Designing a minibinder against the toxin RelE

A strand edge offers backbone hydrogen bonds that are indifferent to sequence, so a binder must also complement the side chains around it. On the addiction module toxin RelE from Candidatus Sungbacteria, the site combined such an edge with neighboring helices, mixing aromatic and charged groups.

Target sequence: MPARKIEWIEYSSKYTRSFRKLPRGIQEKAREREYIFMADAFDPRLKTHKLHGIFQGYWGYSVDNKYRVIFRFLNGSDALFFDIGLHPIYGGSE

Starting binder, 83 residues: EIIRLLREILYIAFLFYKKKKKPVDILINVNHLRISAVYGDTGGRSINLEGLSDEEIIEQLKKFVKKFREALEKVEEEEEEEQ

The predicted pose of the binder on its target:
Amino acid sequence: MPARKIEWIEYSSKYTRSFRKLPRGIQEKAREREYIFMADAFDPRLKTHKLHGIFQGYWGYSVDNKYRVIFRFLNGSDALFFDIGLHPIYGGSE
Amino acid sequence: EIIRLLREILYIAFLFYKKKKKPVDILINVNHLRISAVYGDTGGRSINLEGLSDEEIIEQLKKFVKKFREALEKVEEEEEEEQ
């Protein structure tokens, strides 16, 4: 299957606020995983999946076994990062 | 042209720093041709330039500079009103 390359990420204010509160080691992992995401949004390591319910239209991918990014596609190569936090994510709560 | 645009990004980041009201994080990963700017808790951007032609890189950098400058102008407007 062809890779889904992401060329441009927009970070929401919610995402940047949540990211700043993360432990430093998780911040570093999140940056590393974001590179993987931009190369292929569906890389198996990310476990990218659709979200449902209040997050319908959004997707999630894993940073590690505890943390997840919530995002949506803006178009074929652009994405909006909405939030990052502990799995499960409840709009920035733990 | 590419180098000039990269200088512009750093210059805008320095102007944010001089304002001291909003932290700015700039990350440049040369191994992956990725540039990120995050301005406090109000948002930010990342672009991936890997695999793009020089002209595509220039276009993406111009967009990035434009958005980054717009963010700085908003901070400057807020400071003038706060007096």

All structures and binding effects here were computed, and none was tested by experiment. Mutations always refer to the binder, and each trial was compared with the parent, the best design up to that point.

Trial 1. R34H+S46W. R34, on binder strand 2, formed a salt bridge with target E34. S46, on strand 3, paired backbones with target I9 and hydrogen-bonded to target Y11 and E34. The predicted outcome was a less stable complex. No reliable pose emerged. Tryptophan may have crowded the strand pairing, but neither mutation was tested alone.

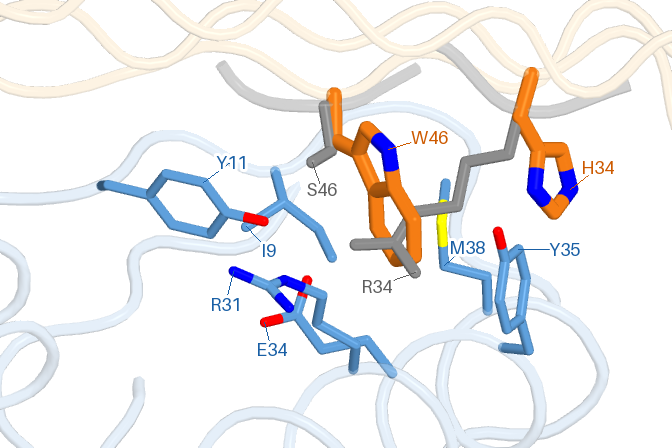
R34H+S46W near target Y11, E34 and M38, with old side chains gray, new ones orange and target residues blue. Dashes in these pictures mark polar contacts in a single prediction; the text counts only contacts that most of the models share.

Trial 2. G44K. G44, on strand 3, made a backbone hydrogen bond with the backbone of target Y11. With lysine there, expected affinity fell sharply, and the binder could not be placed with confidence. Glycine probably allowed a close approach or backbone shape that lysine could not.

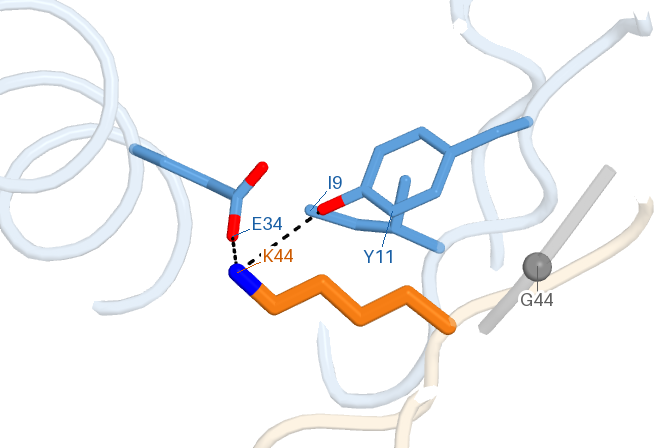
G44K beside target I9, Y11 and E34.

Trial 3. D25Y+S46A. D25, on strand 1, had no persistent target contact, while S46 hydrogen-bonded to target Y11 and E34. In silico, affinity declined relative to the parent. The binding mode became uncertain, leaving the effects of the lost charge and the lost hydroxyl unresolved.

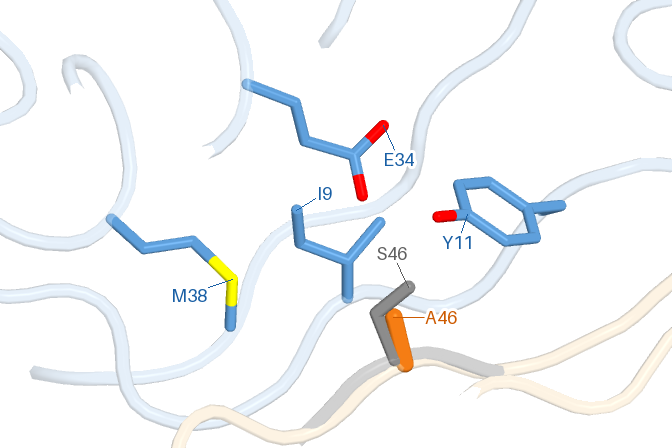
S46A near target I9, Y11, E34 and M38.

Trial 4. K63Y. K63, on binder helix 2, lay against target W8. Once tyrosine was introduced, the modeled interaction weakened. Aromatic rings often pack well together, but no dependable pose showed that here, and the contacts did not explain the loss.

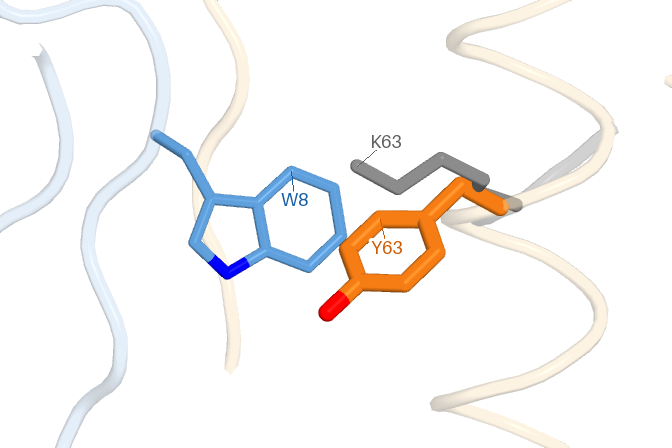
K63Y next to target W8.

Trial 5. G40A. G40, in a binder loop, only grazed target T16 and R20. The mutation left the computed stability of the complex about the same. Alanine brushed the same residues, suggesting room for a methyl group but little for it to do. The parent was retained.

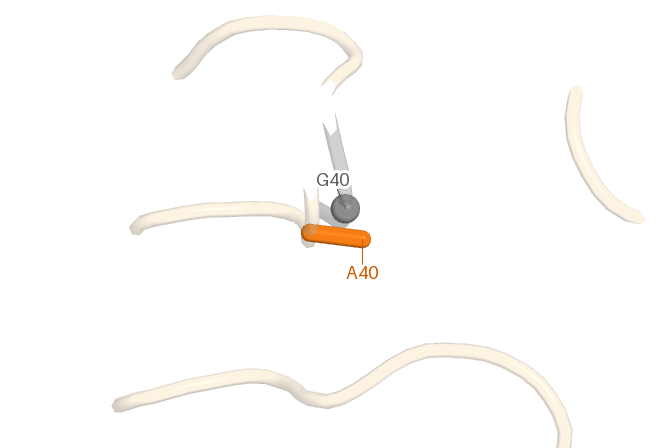
G40A, with no target residue close enough to be drawn.

Trial 6. H32D+V38I+F64D. Loop residue H32 packed against and hydrogen-bonded to target Y35. V38, on strand 2, touched target Y11, and F64, on helix 2, skimmed target W8. Affinity was predicted to decrease, and the placement was unreliable. Replacing two rings with carboxylates may have cost packing, though the three effects could not be separated.

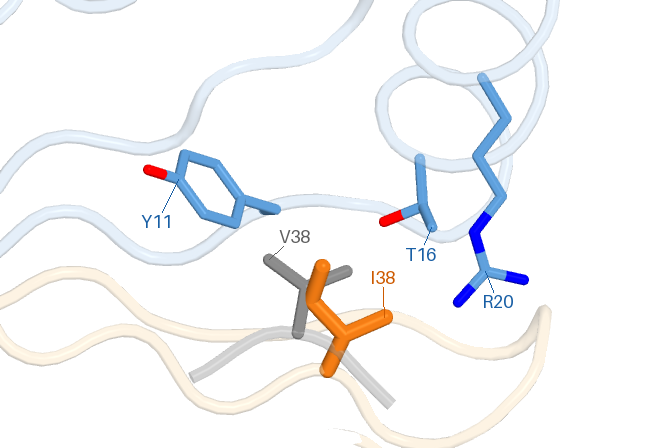
V38I near target Y11, T16 and R20.

Trial 7. F64G. F64 had only marginal contact with target W8. The variant's computed affinity fell below the parent's, with no well-defined complex. So light a contact hardly explained this. The ring may also have supported the binder's own fold, and glycine tends to destabilize helices.

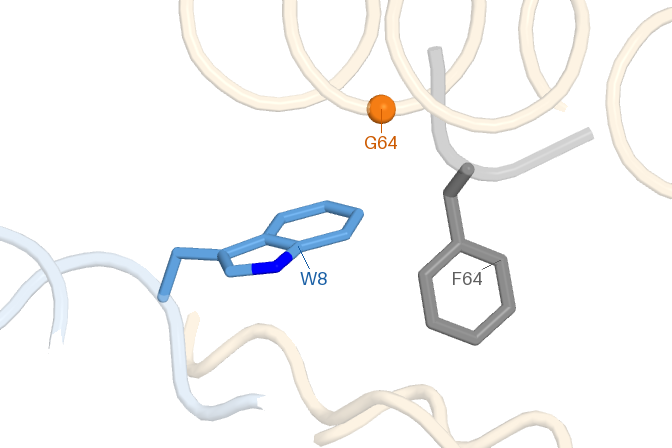
F64G beside target W8.

Trial 8. S46G+E50Q+F64E. S46 paired with target I9, the backbone of loop residue E50 hydrogen-bonded to target K5, and F64 grazed target W8. With these mutations, the predicted interaction weakened greatly, and no trustworthy pose remained. Losing F64 had already been unfavorable alone, and glycine may also have loosened strand 3.

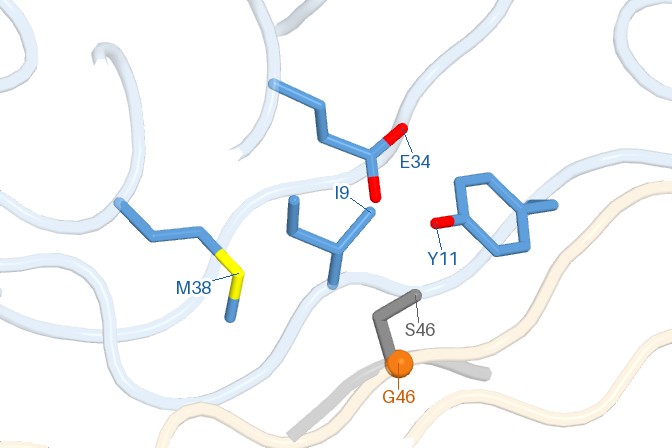
S46G near target I9, Y11 and E34, with the variant laid onto the parent's pose.

Trial 9. V38M. Binder V38 touched only target Y11. The computed outcome was a more stable complex, and this variant became the parent. Methionine reached target Y11, Y15 and F19, and its backbone hydrogen-bonded to target R20. Binder S46 lost its hydrogen bond to target Y11 and its contact with target M38. The long, flexible side chain probably repaid those losses by covering aromatic surface beyond valine's reach.

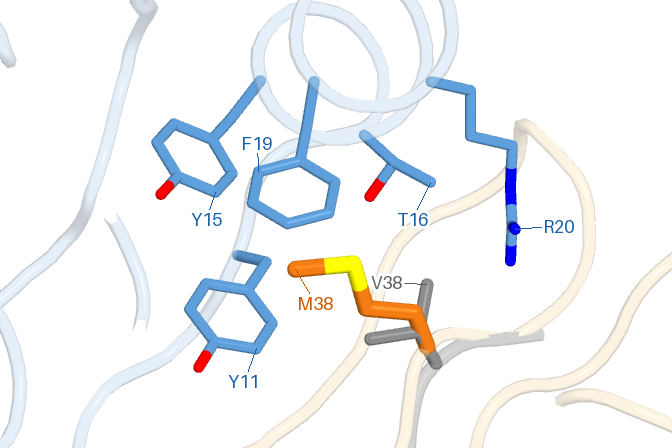
V38M among target Y11, Y15, T16, F19 and R20.

Trial 10. I47K. I47, on strand 3, rested against target W8. With lysine in its place, affinity was expected to drop steeply. The complex could not be modeled confidently. A charge was probably costly at this nonpolar contact, and lysine also favors strands less than isoleucine does.

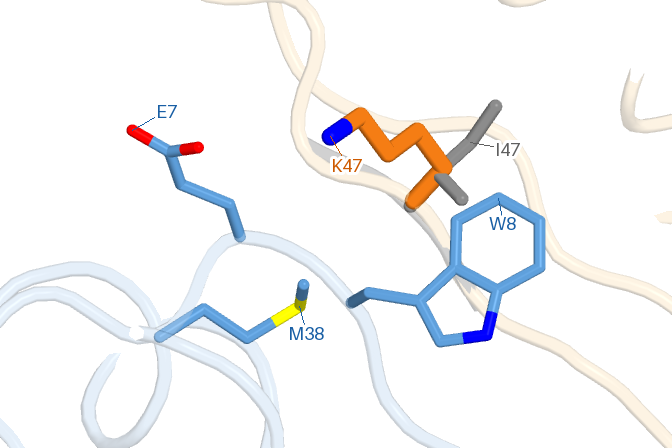
I47K near target E7, W8 and M38.

Trial 11. R34V+S46A+E50A. In this parent, R34 packed against target Y35 and M38 and hydrogen-bonded to the Y35 backbone. S46 hydrogen-bonded to target E34, and the E50 backbone to target K5. In silico, affinity improved, and all three mutations were carried forward. V34 kept the packing, A46 kept its pairing with target I9 and contact with target Y11, and A50 kept the backbone bond. New hydrogen bonds joined binder S36 to target R31 and binder N48 to the target I6 backbone. Smaller side chains may have let the strands settle together. S46A had also appeared in the unfavorable trial 3, so it could not be credited alone.

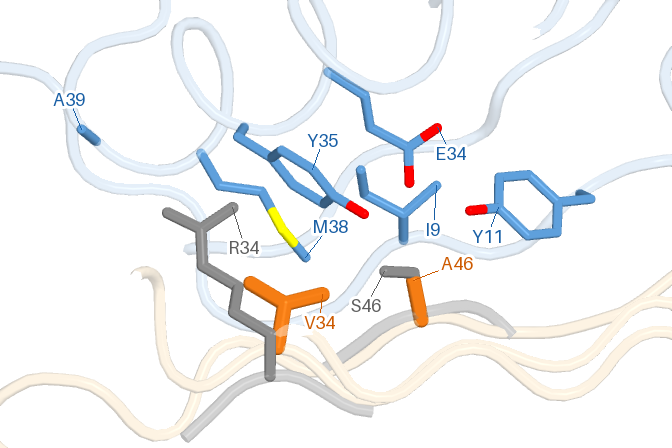
R34V+S46A near target I9, Y11, E34, Y35 and M38.

Trial 12. M38E+L52E. Binder M38 lay against target Y11, Y15, T16 and F19, while loop residue L52 just reached target K5. Once both glutamates were introduced, the modeled interaction became far weaker, with no credible pose. Burying a carboxylate among aromatic rings was a likely penalty, although L52E may have contributed.

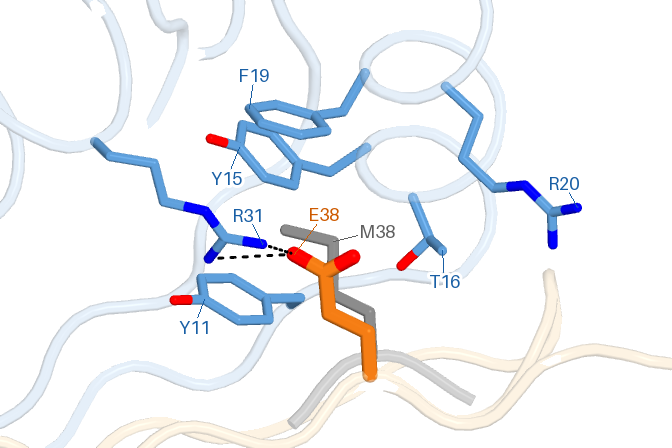
M38E amid target Y11, Y15, F19 and R20.

Trial 13. L52M+Q60H+K63Y. L52 grazed target K5. On helix 2, Q60 skimmed target E7 and W8, and K63 packed against that tryptophan. Together the mutations left predicted stability essentially unchanged, so the parent stayed. M52 contacted target E7, H60 brushed it, and Y63 lay against target W8. Compared with trial 4, this suggested that the cost of K63Y depended on the surrounding sequence.

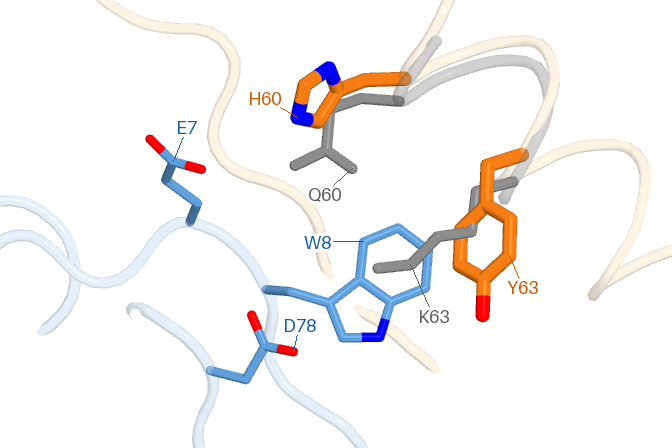
Q60H+K63Y near target E7 and W8.

Trial 14. S36I+R45I. S36, on strand 2, touched target Y11 and hydrogen-bonded to target R31. R45, on strand 3, packed against target W8 and formed a salt bridge with target E10. Affinity was predicted to increase, and the pair entered the parent. I36 packed against target Y11 and R31, and I45 against target W8. Both polar links disappeared, as did a backbone hydrogen bond from binder D41 to target T16. Nonpolar packing and isoleucine's preference for strands plausibly outweighed these losses, though neither mutation was isolated.

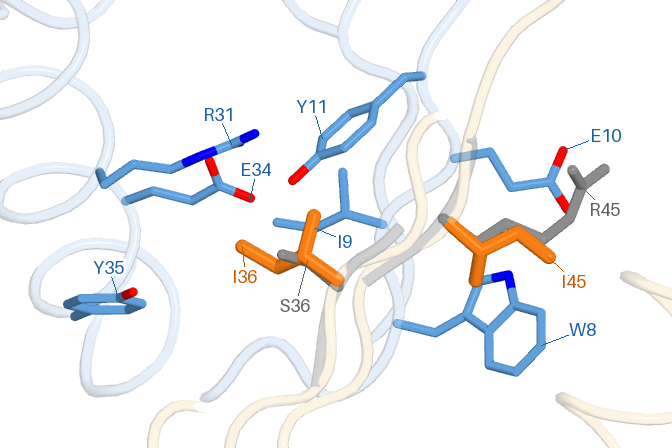
S36I+R45I near target W8, E10, Y11 and R31.

Trial 15. F64Y. F64 now packed against target W8. The variant's computed affinity declined relative to the parent. Tyrosine kept that contact, and binder D41 regained its bond to target T16, so the contacts did not account for the result. The added hydroxyl may have been poorly accommodated in a nonpolar environment.

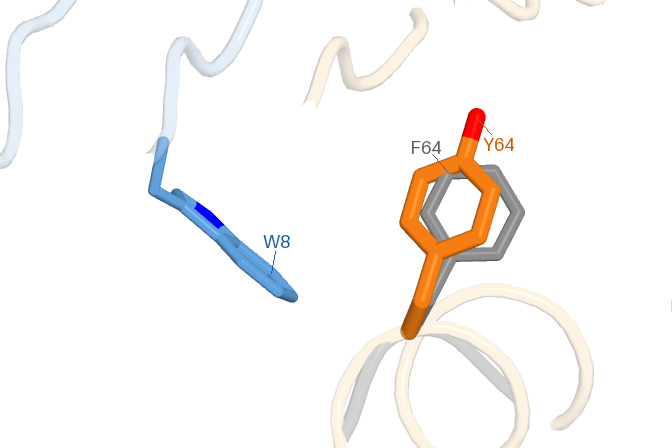
F64Y against target W8.

Trial 16. I47V+E70K. I47 contacted target W8, whereas E70, on helix 2, had no lasting target contact. With both mutations, the predicted interaction strengthened, and both were kept. V47 still touched target W8, and binder Q60 packed against that ring as I45 lost contact with it. K70 made no consistent target contact. The smaller valine may have allowed repacking around the tryptophan, but an indirect effect of the charge reversal was also possible.

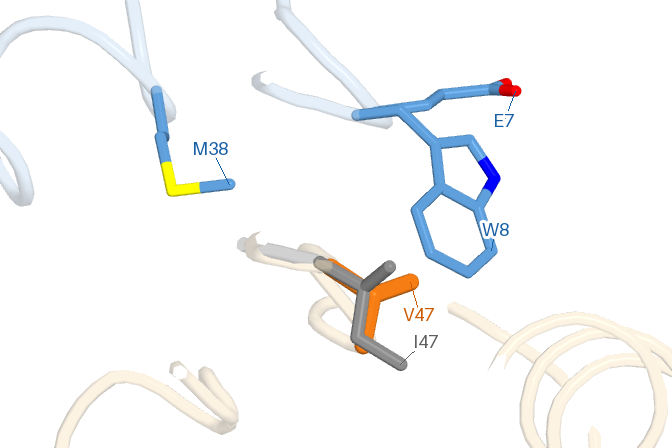
I47V near target E7, W8 and M38.

The best design came from trial 16 and carried R34V+S36I+V38M+R45I+S46A+I47V+E50A+E70K. It had a confidently modeled interface and was predicted to bind far better than the start.

Final binder: EIIRLLREILYIAFLFYKKKKKPVDILINVNHLVIIAMYGDTGGIAVNLAGLSDEEIIEQLKKFVKKFRKALEKVEEEEEEEQ

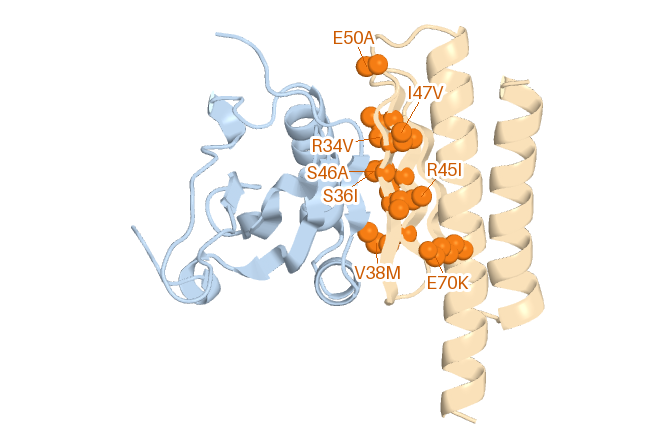
The final complex, with the target pale blue, the binder pale orange and side chains that differ from the start as orange spheres.

The predictions favored a binder whose strand 3 paired with target E7, I9 and Y11 through binder N48, A46 and G44, with glycine retained at 44. Around that pairing they favored nonpolar side chains: methionine at binder 38 for target Y11, Y15 and F19, isoleucine at 36 for target Y11 and R31, and valine at 34 for target Y35 and M38. Target W8 was best served by a compact branched residue at binder 47 and phenylalanine at 64, alongside Q60, K63 and K67. The final model also held salt bridges from binder D25 to target R20 and from binder K67 to target E10, though their individual value was untested.

The predictions argued against lysine at binder 44 or 47 and against every replacement tried for F64. Less certainly, because other mutations came with them, they also disfavored a carboxylate at binder 38 and tryptophan or glycine at 46.